Editing an antibody Fv against a Thermobifida cellulosilytica protein

Our target is a maltogenic amylase-like C-terminal domain-containing protein: MIGVRREHPAFGVGDYTELDSSNPSVLAFARRHATPEGEDVVVCVNNLSRFPQPVEVRLPAREGDVPVELTGGVAFPAVGEQALYRLTLPGYGFYWFAIRSSEVTP

Our starting antibody Fv: VH: EVQLVQSGAEVKKPGSSVKVSCKASGYTYDFRLMHWVRQAPGQGLEWIGYIVIFVNKAKYAQKFQGRVTLTSDKSTSTAYMELSSLRSEDTAVYYCARRDDDDPDKLVWGQGTTVTVSS VL: DIQMTQSPSSLSASVGDRVTITCRASEHVSIYVSWYQQKPGKVPKLLIYNADNLEEGVPSRFSGSGSGTDFTLTISSLQPEDVATYYCQHDYSLTLTFGQGTRLEIK

Predicted complex (target, then binder):
């Protein structure tokens, strides 16, 4: 986690916005940081309880954007319509995502 | 290891307010719950509420709703507990407590802050 | 809200005795009960977590058991330094809930 904070500017210095979460035990928020290339966005989804918790979160993303989980560098399924994103978190677990565009360049 | 360091003892008059601080130091995940607990002399331990420091989001025990305010300063990893309209029965040691980063089944406790309410 | 009720409220025993303190939750809390020892003027000291896990540095004469609603702290052979108030606590939900405490004294 500390390594993720050092390597991703939005995590340490960006603006904070709480996100809509379908589960009161799951806290979701985003940090945003403007960069020369656009905007650096990190989404944090945190299970505050000891029990596995499902959640639906409205991500600050467009359809087709790809969340990349920062601890392991793993791409997650692309964001669907209305930016609703379903996850299940282990007890006390969390996901921190960088949001990447899925647009293909020539 | 996480350490919790609280502000010093306070002597207050009835009707006033007190604000106790709790600074987390070392390696921390600021999205863990920071709990506040008190213990009056000769009494048991009583949960007041919790705050998530990073997002300044709090929940309160029903007994304290309306009199306690939990806030935070994420830049210093510090939580604050303010109790208003103090009464003599608010005389107690006030503790912060937070789950350990590496073993979240355990709580780490601050050293306690004695608040004395007397006329 | 899930309440924790300890028994007995106070207890007097001799050095070497087996001491048992019980705690009952008003609703199920699985194994998520901790036991604390508190001496006058000191912060609570964790003894047992998750019902039966002994905290590092705690003497092996302390043990815990139980699940669901009924939990027990046992001191297999009481020592003079065990004079204290003992608390059970659950954190099954996001809150912390403590029992009312059991004062333990030496005869």
């Amino acid at each position: 986690m500390i390594g993720v904070r050092r390597e991703h500017p939005a995590f340490g210095v960006g603006d904070y916005t709480e996100l809509d979460s379908s589960n009161p035990s799951v806290l979701a928020f985003a940090r945003r940081h403007a960069t020369p290339e656009g905007e650096d966005v990190v989404v944090c989804v945190n299970n505050l309880s000891r029990f596995p918790q499902p959640v639906e979160v409205r991500l600050p993303a467009r359809e087709g954007d790809v969340p990349v989980e920062l601890t392991g560098g793993v791409a997650f399924p692309a964001v669907g319509e209305q930016a609703l994103y379903r996850l299940t978190l282990p007890g006390y677990g969390f996901y921190w995502f960088a949001i990447r565009s899925s647009e293909v360049t020539p | 290891e996480v350490q919790l360091v609280q502000s010093g003892a306070e002597v207050k008059k009835p009707g006033s307010s007190v604000k106790v601080s709790c600074k987390a130091s070392g390696y921390t995940y600021d999205f863990r719950l920071m709990h506040w607990v008190r213990q009056a002399p000769g009494q048991g331990l009583e949960w007041i509420g919790y705050i998530v420091i990073f997002v300044n989001k709090a929940k309160y025990a029903q007994k304290f709703q309306g009199r306690v305010t939990l806030t935070s300063d994420k830049s210093t990893s510090t939580a604050y507990m303010e109790l208003s309209s103090l009464r003599s029965e608010d005389t107690a040691v006030y503790y912060c407590a937070r789950r350990d980063d590496d073993d979240p089944d355990k709580l780490v406790w601050g050293q306690g802050t004695t608040v004395t309410v007397s006329s | 809200d899930i309440q924790m009720t300890q028994s007995p409220s106070s207890l007097s025993a001799s050095v070497g005795d087996r001491v048992t303190i019980t705690c009952r939750a008003s609703e199920h809390v699985s194994i998520y009960v901790s036991w604390y020892q508190q001496k006058p003027g000191k912060v609570p000291k964790l003894l047992i977590y998750n019902a039966d896990n002994l905290e590092e540095g705690v003497p092996s004469r302390f043990s815990g058991s139980g699940s669901g609603t009924d939990f027990t702290l046992t001191i297999s052979s009481l020592q003079p330094e065990d004079v204290a108030t003992y608390y059970c606590q659950h954190d099954y939900s996001l809150t912390l809930t403590f029992g009312q405490g059991t004062r333990l004294e030496i005869k």

We call the antibody's heavy and light chains HC and LC, and number each sequentially. Let's look at the site. HC Phe31, Phe54 and Val55 cover a largely hydrophobic stretch of target strands, including Leu27, Phe29, Phe94 and Trp96. The target's loops present Arg50, Phe51 and Tyr92 to CDR-H3 and the LC. Every structure and outcome here is a computer prediction, with nothing measured.

1. We begin with HC T28V + HC D105R: predicted affinity falls below that of the start, our initial working design. HC Thr28 only grazes target Arg5, while HC Asp105 forms a salt bridge with target Arg50. The candidate cannot be placed reliably. Setting one arginine against another is a plausible cause, though the edits are not separated.

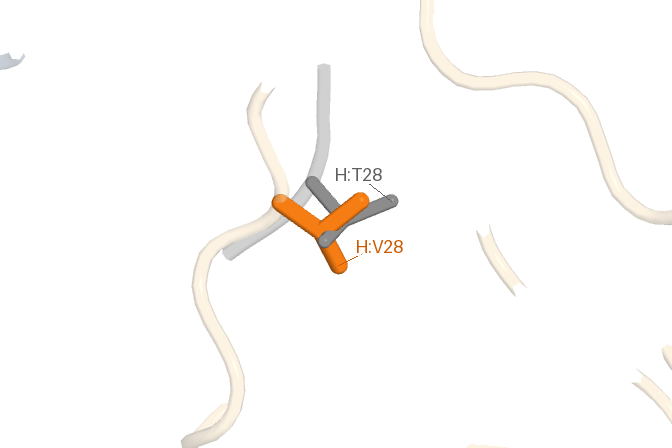
HC T28V has no target residue near enough to draw; close-ups show old side chains in gray, new ones in orange and target residues in blue. These views use one predicted model apiece and draw its polar contacts as dashes; the text goes by what most predictions agree on, which may be fewer bonds.

2. The binder with HC Y27S should, by prediction, bind about as avidly as the working design. Neither tyrosine nor serine keeps a contact with the target from this CDR-H1 position, so the ring seems dispensable here. We keep the starting sequence.

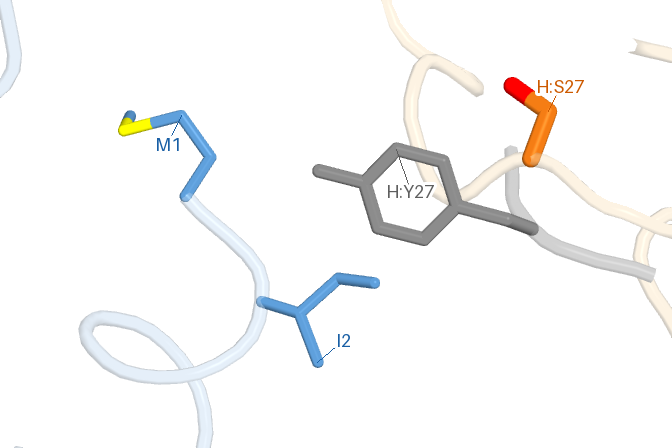
HC Y27S is shown with target Met1 and Ile2.

3. Against the working design, HC R32N is predicted to leave binding about unchanged. The CDR-H1 arginine hydrogen-bonds to the backbone of target Tyr92, whereas asparagine finds no lasting partner. That bond appears to matter little in this background, and we leave the edit behind.

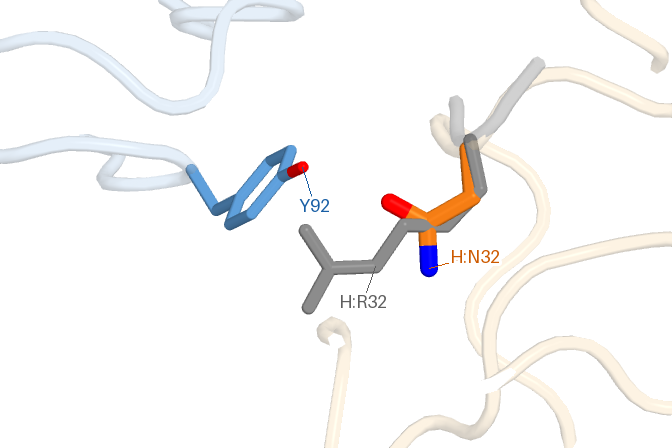
HC R32N is shown with target Tyr92.

4. For HC D105L, computed affinity is diminished versus the working design. Leucine cannot supply this CDR-H3 aspartate's salt bridge to target Arg50, and no dependable pose emerges. Apparently, losing the negative charge hurts even without reversing it, so aspartate stays.

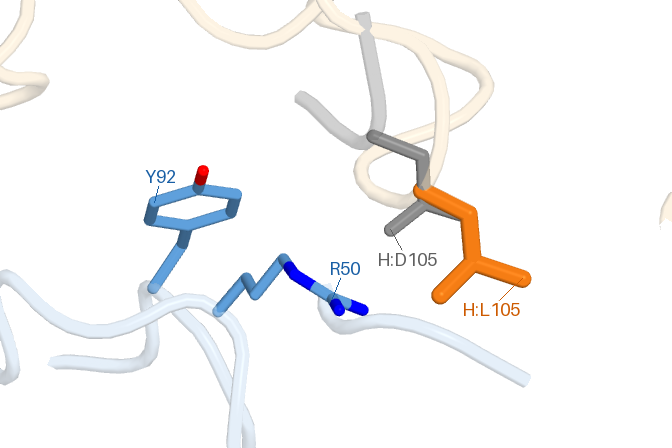
HC D105L appears beside target Arg50 and Tyr92.

5. With LC Y92E, the binder is expected to bind far more avidly than the working design. Both tyrosine and glutamate rest against target Phe51 from CDR-L3. Elsewhere, HC Phe31 gains a backbone hydrogen bond to target Asn46, and HC Phe54 now reaches target Tyr16 and Trp96. Negative charge near target Arg50 may help the whole Fv settle, although no new salt bridge appears. This becomes our working design.

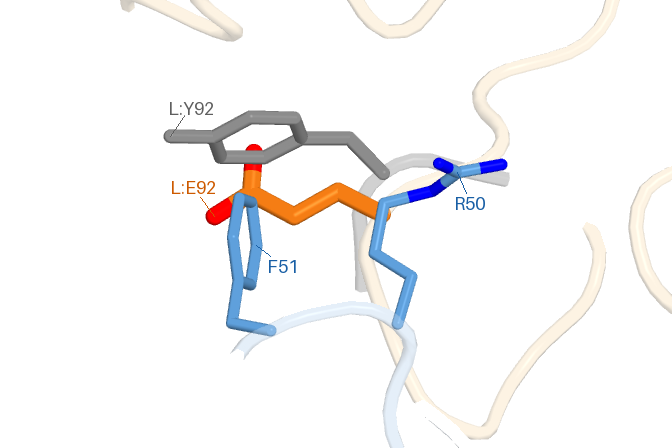
LC Y92E is shown with target Arg50 and Phe51.

6. Against that design, LC Y32M is predicted to make a far poorer binder. The CDR-L1 tyrosine lies against target Arg50 and Phe51; with methionine, the binder's placement becomes uncertain. A flat ring probably suits those planar groups better than a flexible chain does. We keep tyrosine.

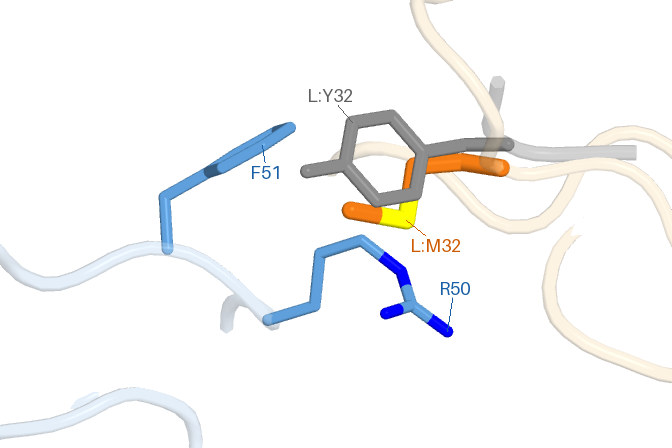
LC Y32M is laid onto the earlier design's pose, beside target Arg50 and Phe51.

7. Next, HC L33F + HC R99V: modelled affinity drops sharply versus the working design. HC Leu33 in CDR-H1 touches target Leu48, and HC Arg99 in CDR-H3 touches target Tyr92. The candidate has no trustworthy pose. Phenylalanine might crowd its neighbor, or branched valine might distort its loop; we cannot tell which, and adopt neither.

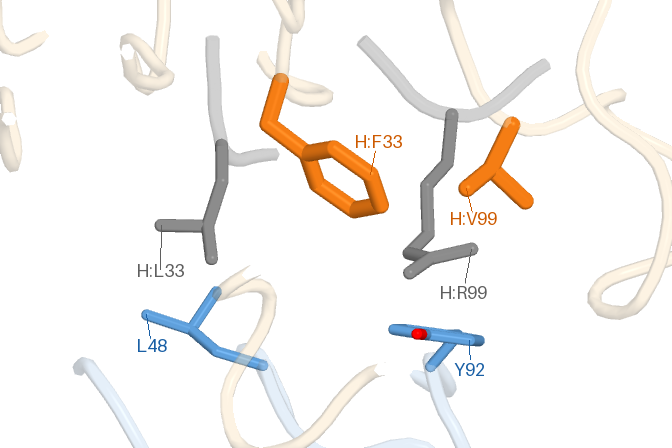
HC L33F + HC R99V appear with target Leu48 and Tyr92.

8. The binder with HC R32T is expected to bind much less avidly than the working design. Threonine gives up the hydrogen bond to the backbone of target Tyr92. HC Tyr29 gains a bond to target Asn46, but HC Phe31 loses its own, along with its contact with target Phe94, and HC Phe54 leaves target Trp96. Since asparagine is tolerated in candidate 3, the cost probably reflects this wider disturbance or the changed background. Arginine stays.

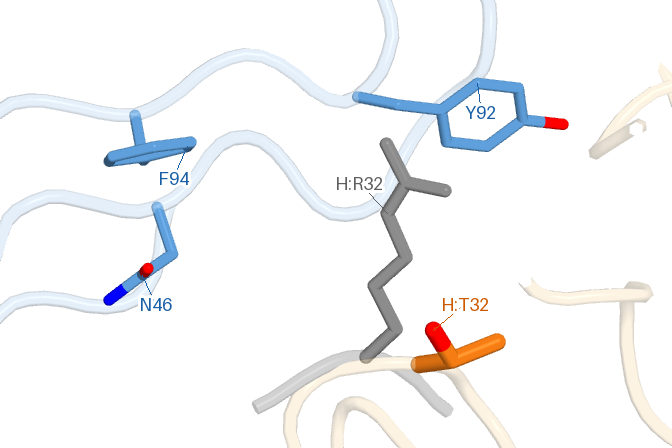
HC R32T is shown with target Asn46, Tyr92 and Phe94.

9. Compared with the working design, HC F31L + HC P104V is predicted to give a poorer binder. In CDR-H1, Phe31 contacts target Phe29, Asn46, Phe94 and Trp96; leucine reaches only Asn46. In CDR-H3, valine touches target Tyr92 as proline does. The pose shifts, and HC Arg32 loses its hydrogen bond. Lost aromatic packing is a likely explanation, but neither edit is isolated, and both are dropped.

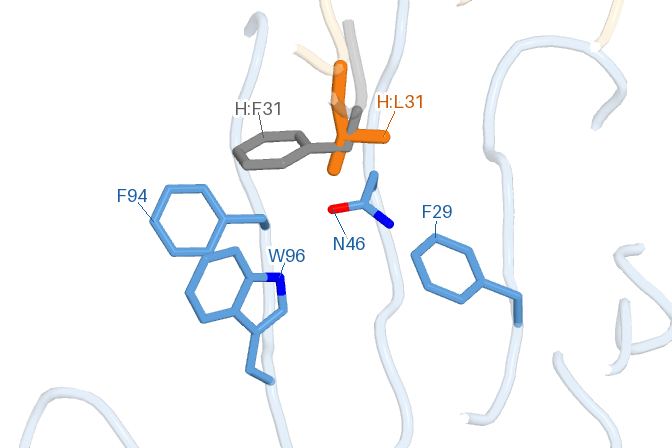
HC F31L appears among target Phe29, Asn46, Phe94 and Trp96.

10. For HC R99P, predicted affinity improves over the working design. Arginine leans on target Tyr92 while proline hardly brushes it, so the contacts do not explain the gain. Proline may stiffen CDR-H3, or it may help to remove a positive charge that sits near target Arg50 in the starting structure. We carry this edit forward.

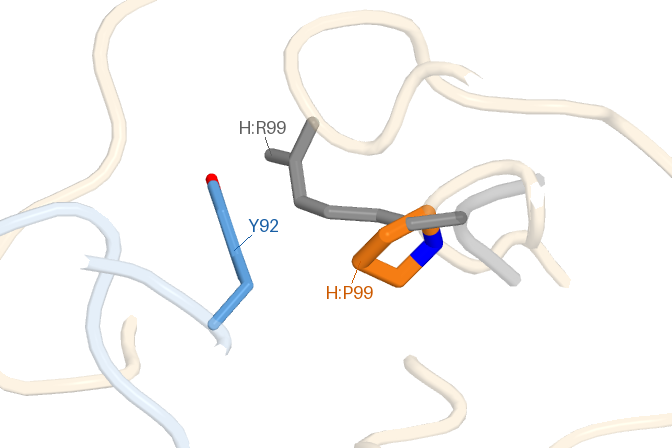
HC R99P is shown with target Tyr92.

11. With LC Y32M + LC S93D, we expect far less avid binding than with the working design. Methionine keeps the tyrosine's contact with target Phe51 but loses Arg50, which gains a hydrogen bond from LC Asn50. Neither serine nor aspartate at LC position 93 steadily engages the target. Candidate 6 points to methionine as the likely cause. We take neither edit.

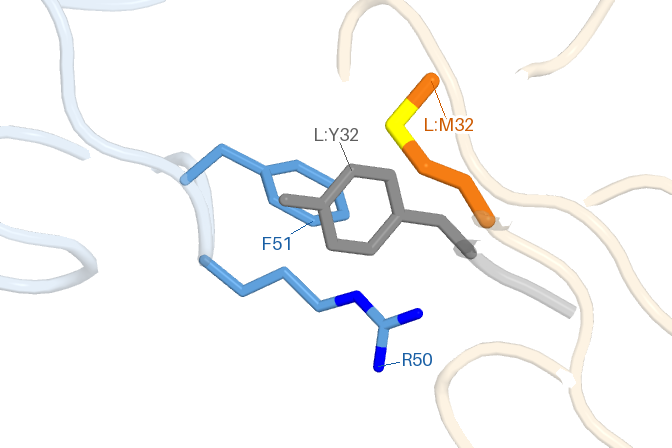
LC Y32M appears with target Arg50 and Phe51, the old binder laid onto the new pose.

12. Against the working design, HC P104K is predicted to leave a poorer binder. Lysine still touches target Tyr92, but the backbone hydrogen bond seen with proline disappears. The binder shifts, and HC Phe31 and Arg32 lose their hydrogen bonds too. Proline's rigid ring may hold CDR-H3 in a useful shape, and we retain it.

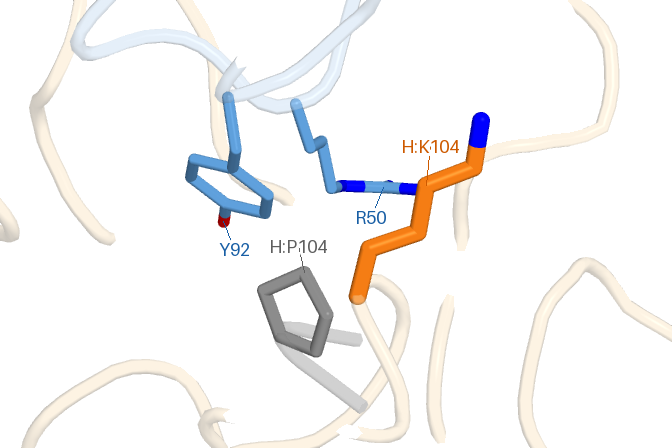
HC P104K is shown with target Arg50 and Tyr92.

13. Now HC F54L + LC S93D: computed affinity improves over the working design. In CDR-H2, leucine preserves packing against target Tyr16, Phe29 and Trp96 while releasing Arg5, and HC Val55 picks up target Tyr16. LC position 93 again makes no stable contact. The smaller hydrophobe may fit better, or the aspartate may help electrostatically from a distance. We cannot divide the credit, and both join the working design.

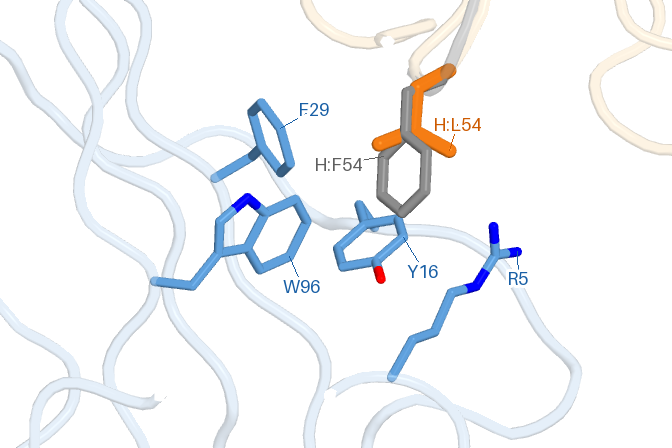
HC F54L appears with target Arg5, Tyr16, Phe29 and Trp96.

14. In this background, the binder with LC Y32M is expected to bind less avidly than the working design. Once more, methionine touches target Phe51 but misses Arg50. That supports the inference that the ring serves by covering both, so tyrosine remains.

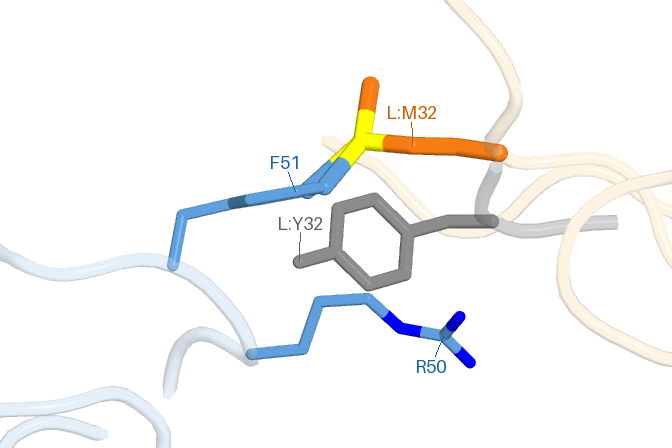
LC Y32M is shown beside target Arg50 and Phe51.

15. Against the working design, HC Y29R is predicted to make a much poorer binder. This CDR-H1 tyrosine spans target Met1 and Phe94; arginine keeps only Phe94. HC Asp30 gains a salt bridge with target Arg31, yet HC Tyr27 leaves target Ile2, and HC Phe31 loses target Phe29 and its bond to target Asn46. A charged chain seems ill suited to this hydrophobic edge, and we discard it.

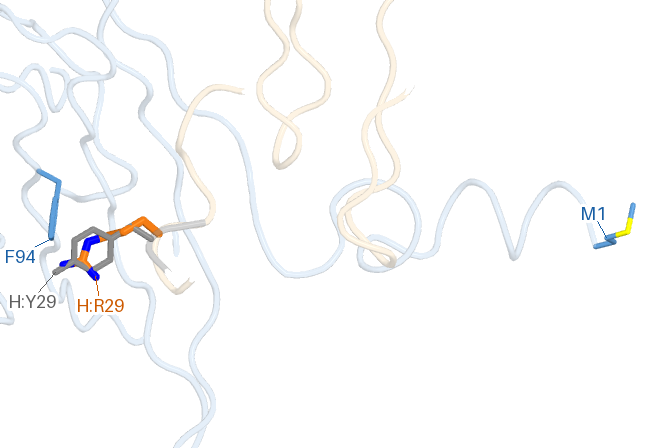
HC Y29R is shown with target Met1 and Phe94.

Our best design carries HC F54L + HC R99P + LC Y92E + LC S93D. Its interface is confidently modelled, and it is predicted to bind far better than the start.

Here is its sequence: VH: EVQLVQSGAEVKKPGSSVKVSCKASGYTYDFRLMHWVRQAPGQGLEWIGYIVILVNKAKYAQKFQGRVTLTSDKSTSTAYMELSSLRSEDTAVYYCARPDDDDPDKLVWGQGTTVTVSS VL: DIQMTQSPSSLSASVGDRVTITCRASEHVSIYVSWYQQKPGKVPKLLIYNADNLEEGVPSRFSGSGSGTDFTLTISSLQPEDVATYYCQHDEDLTLTFGQGTRLEIK

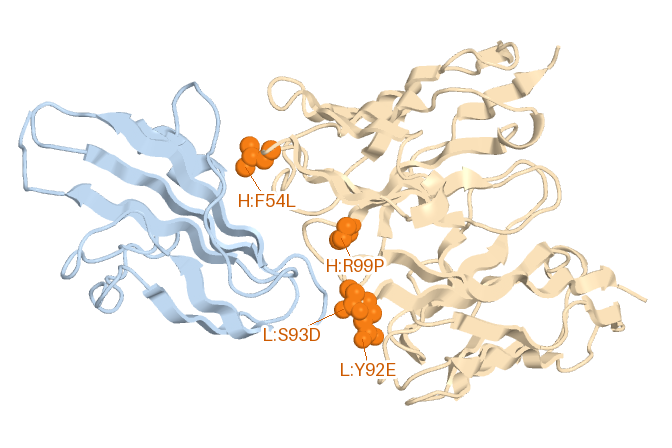
The whole final complex shows the target in pale blue, the binder in pale orange and side chains changed from the start as orange spheres.

So what does this target want? Over its hydrophobic patch, the predictions favor aromatic rings at HC Tyr29 and probably HC Phe31, while leucine suffices at HC position 54, at least alongside LC Asp93. Around target Arg50 and Phe51, they favor the ring of LC Tyr32 amid acidic residues: HC Asp105 and LC Asp91 form salt bridges, with LC Glu92 close by. Beside target Tyr92, they favor prolines at HC positions 99 and 104. They argue against removing the charge of HC Asp105, trading LC Tyr32 for methionine, putting threonine at HC position 32, or adding positive side chains at HC positions 29 and 104.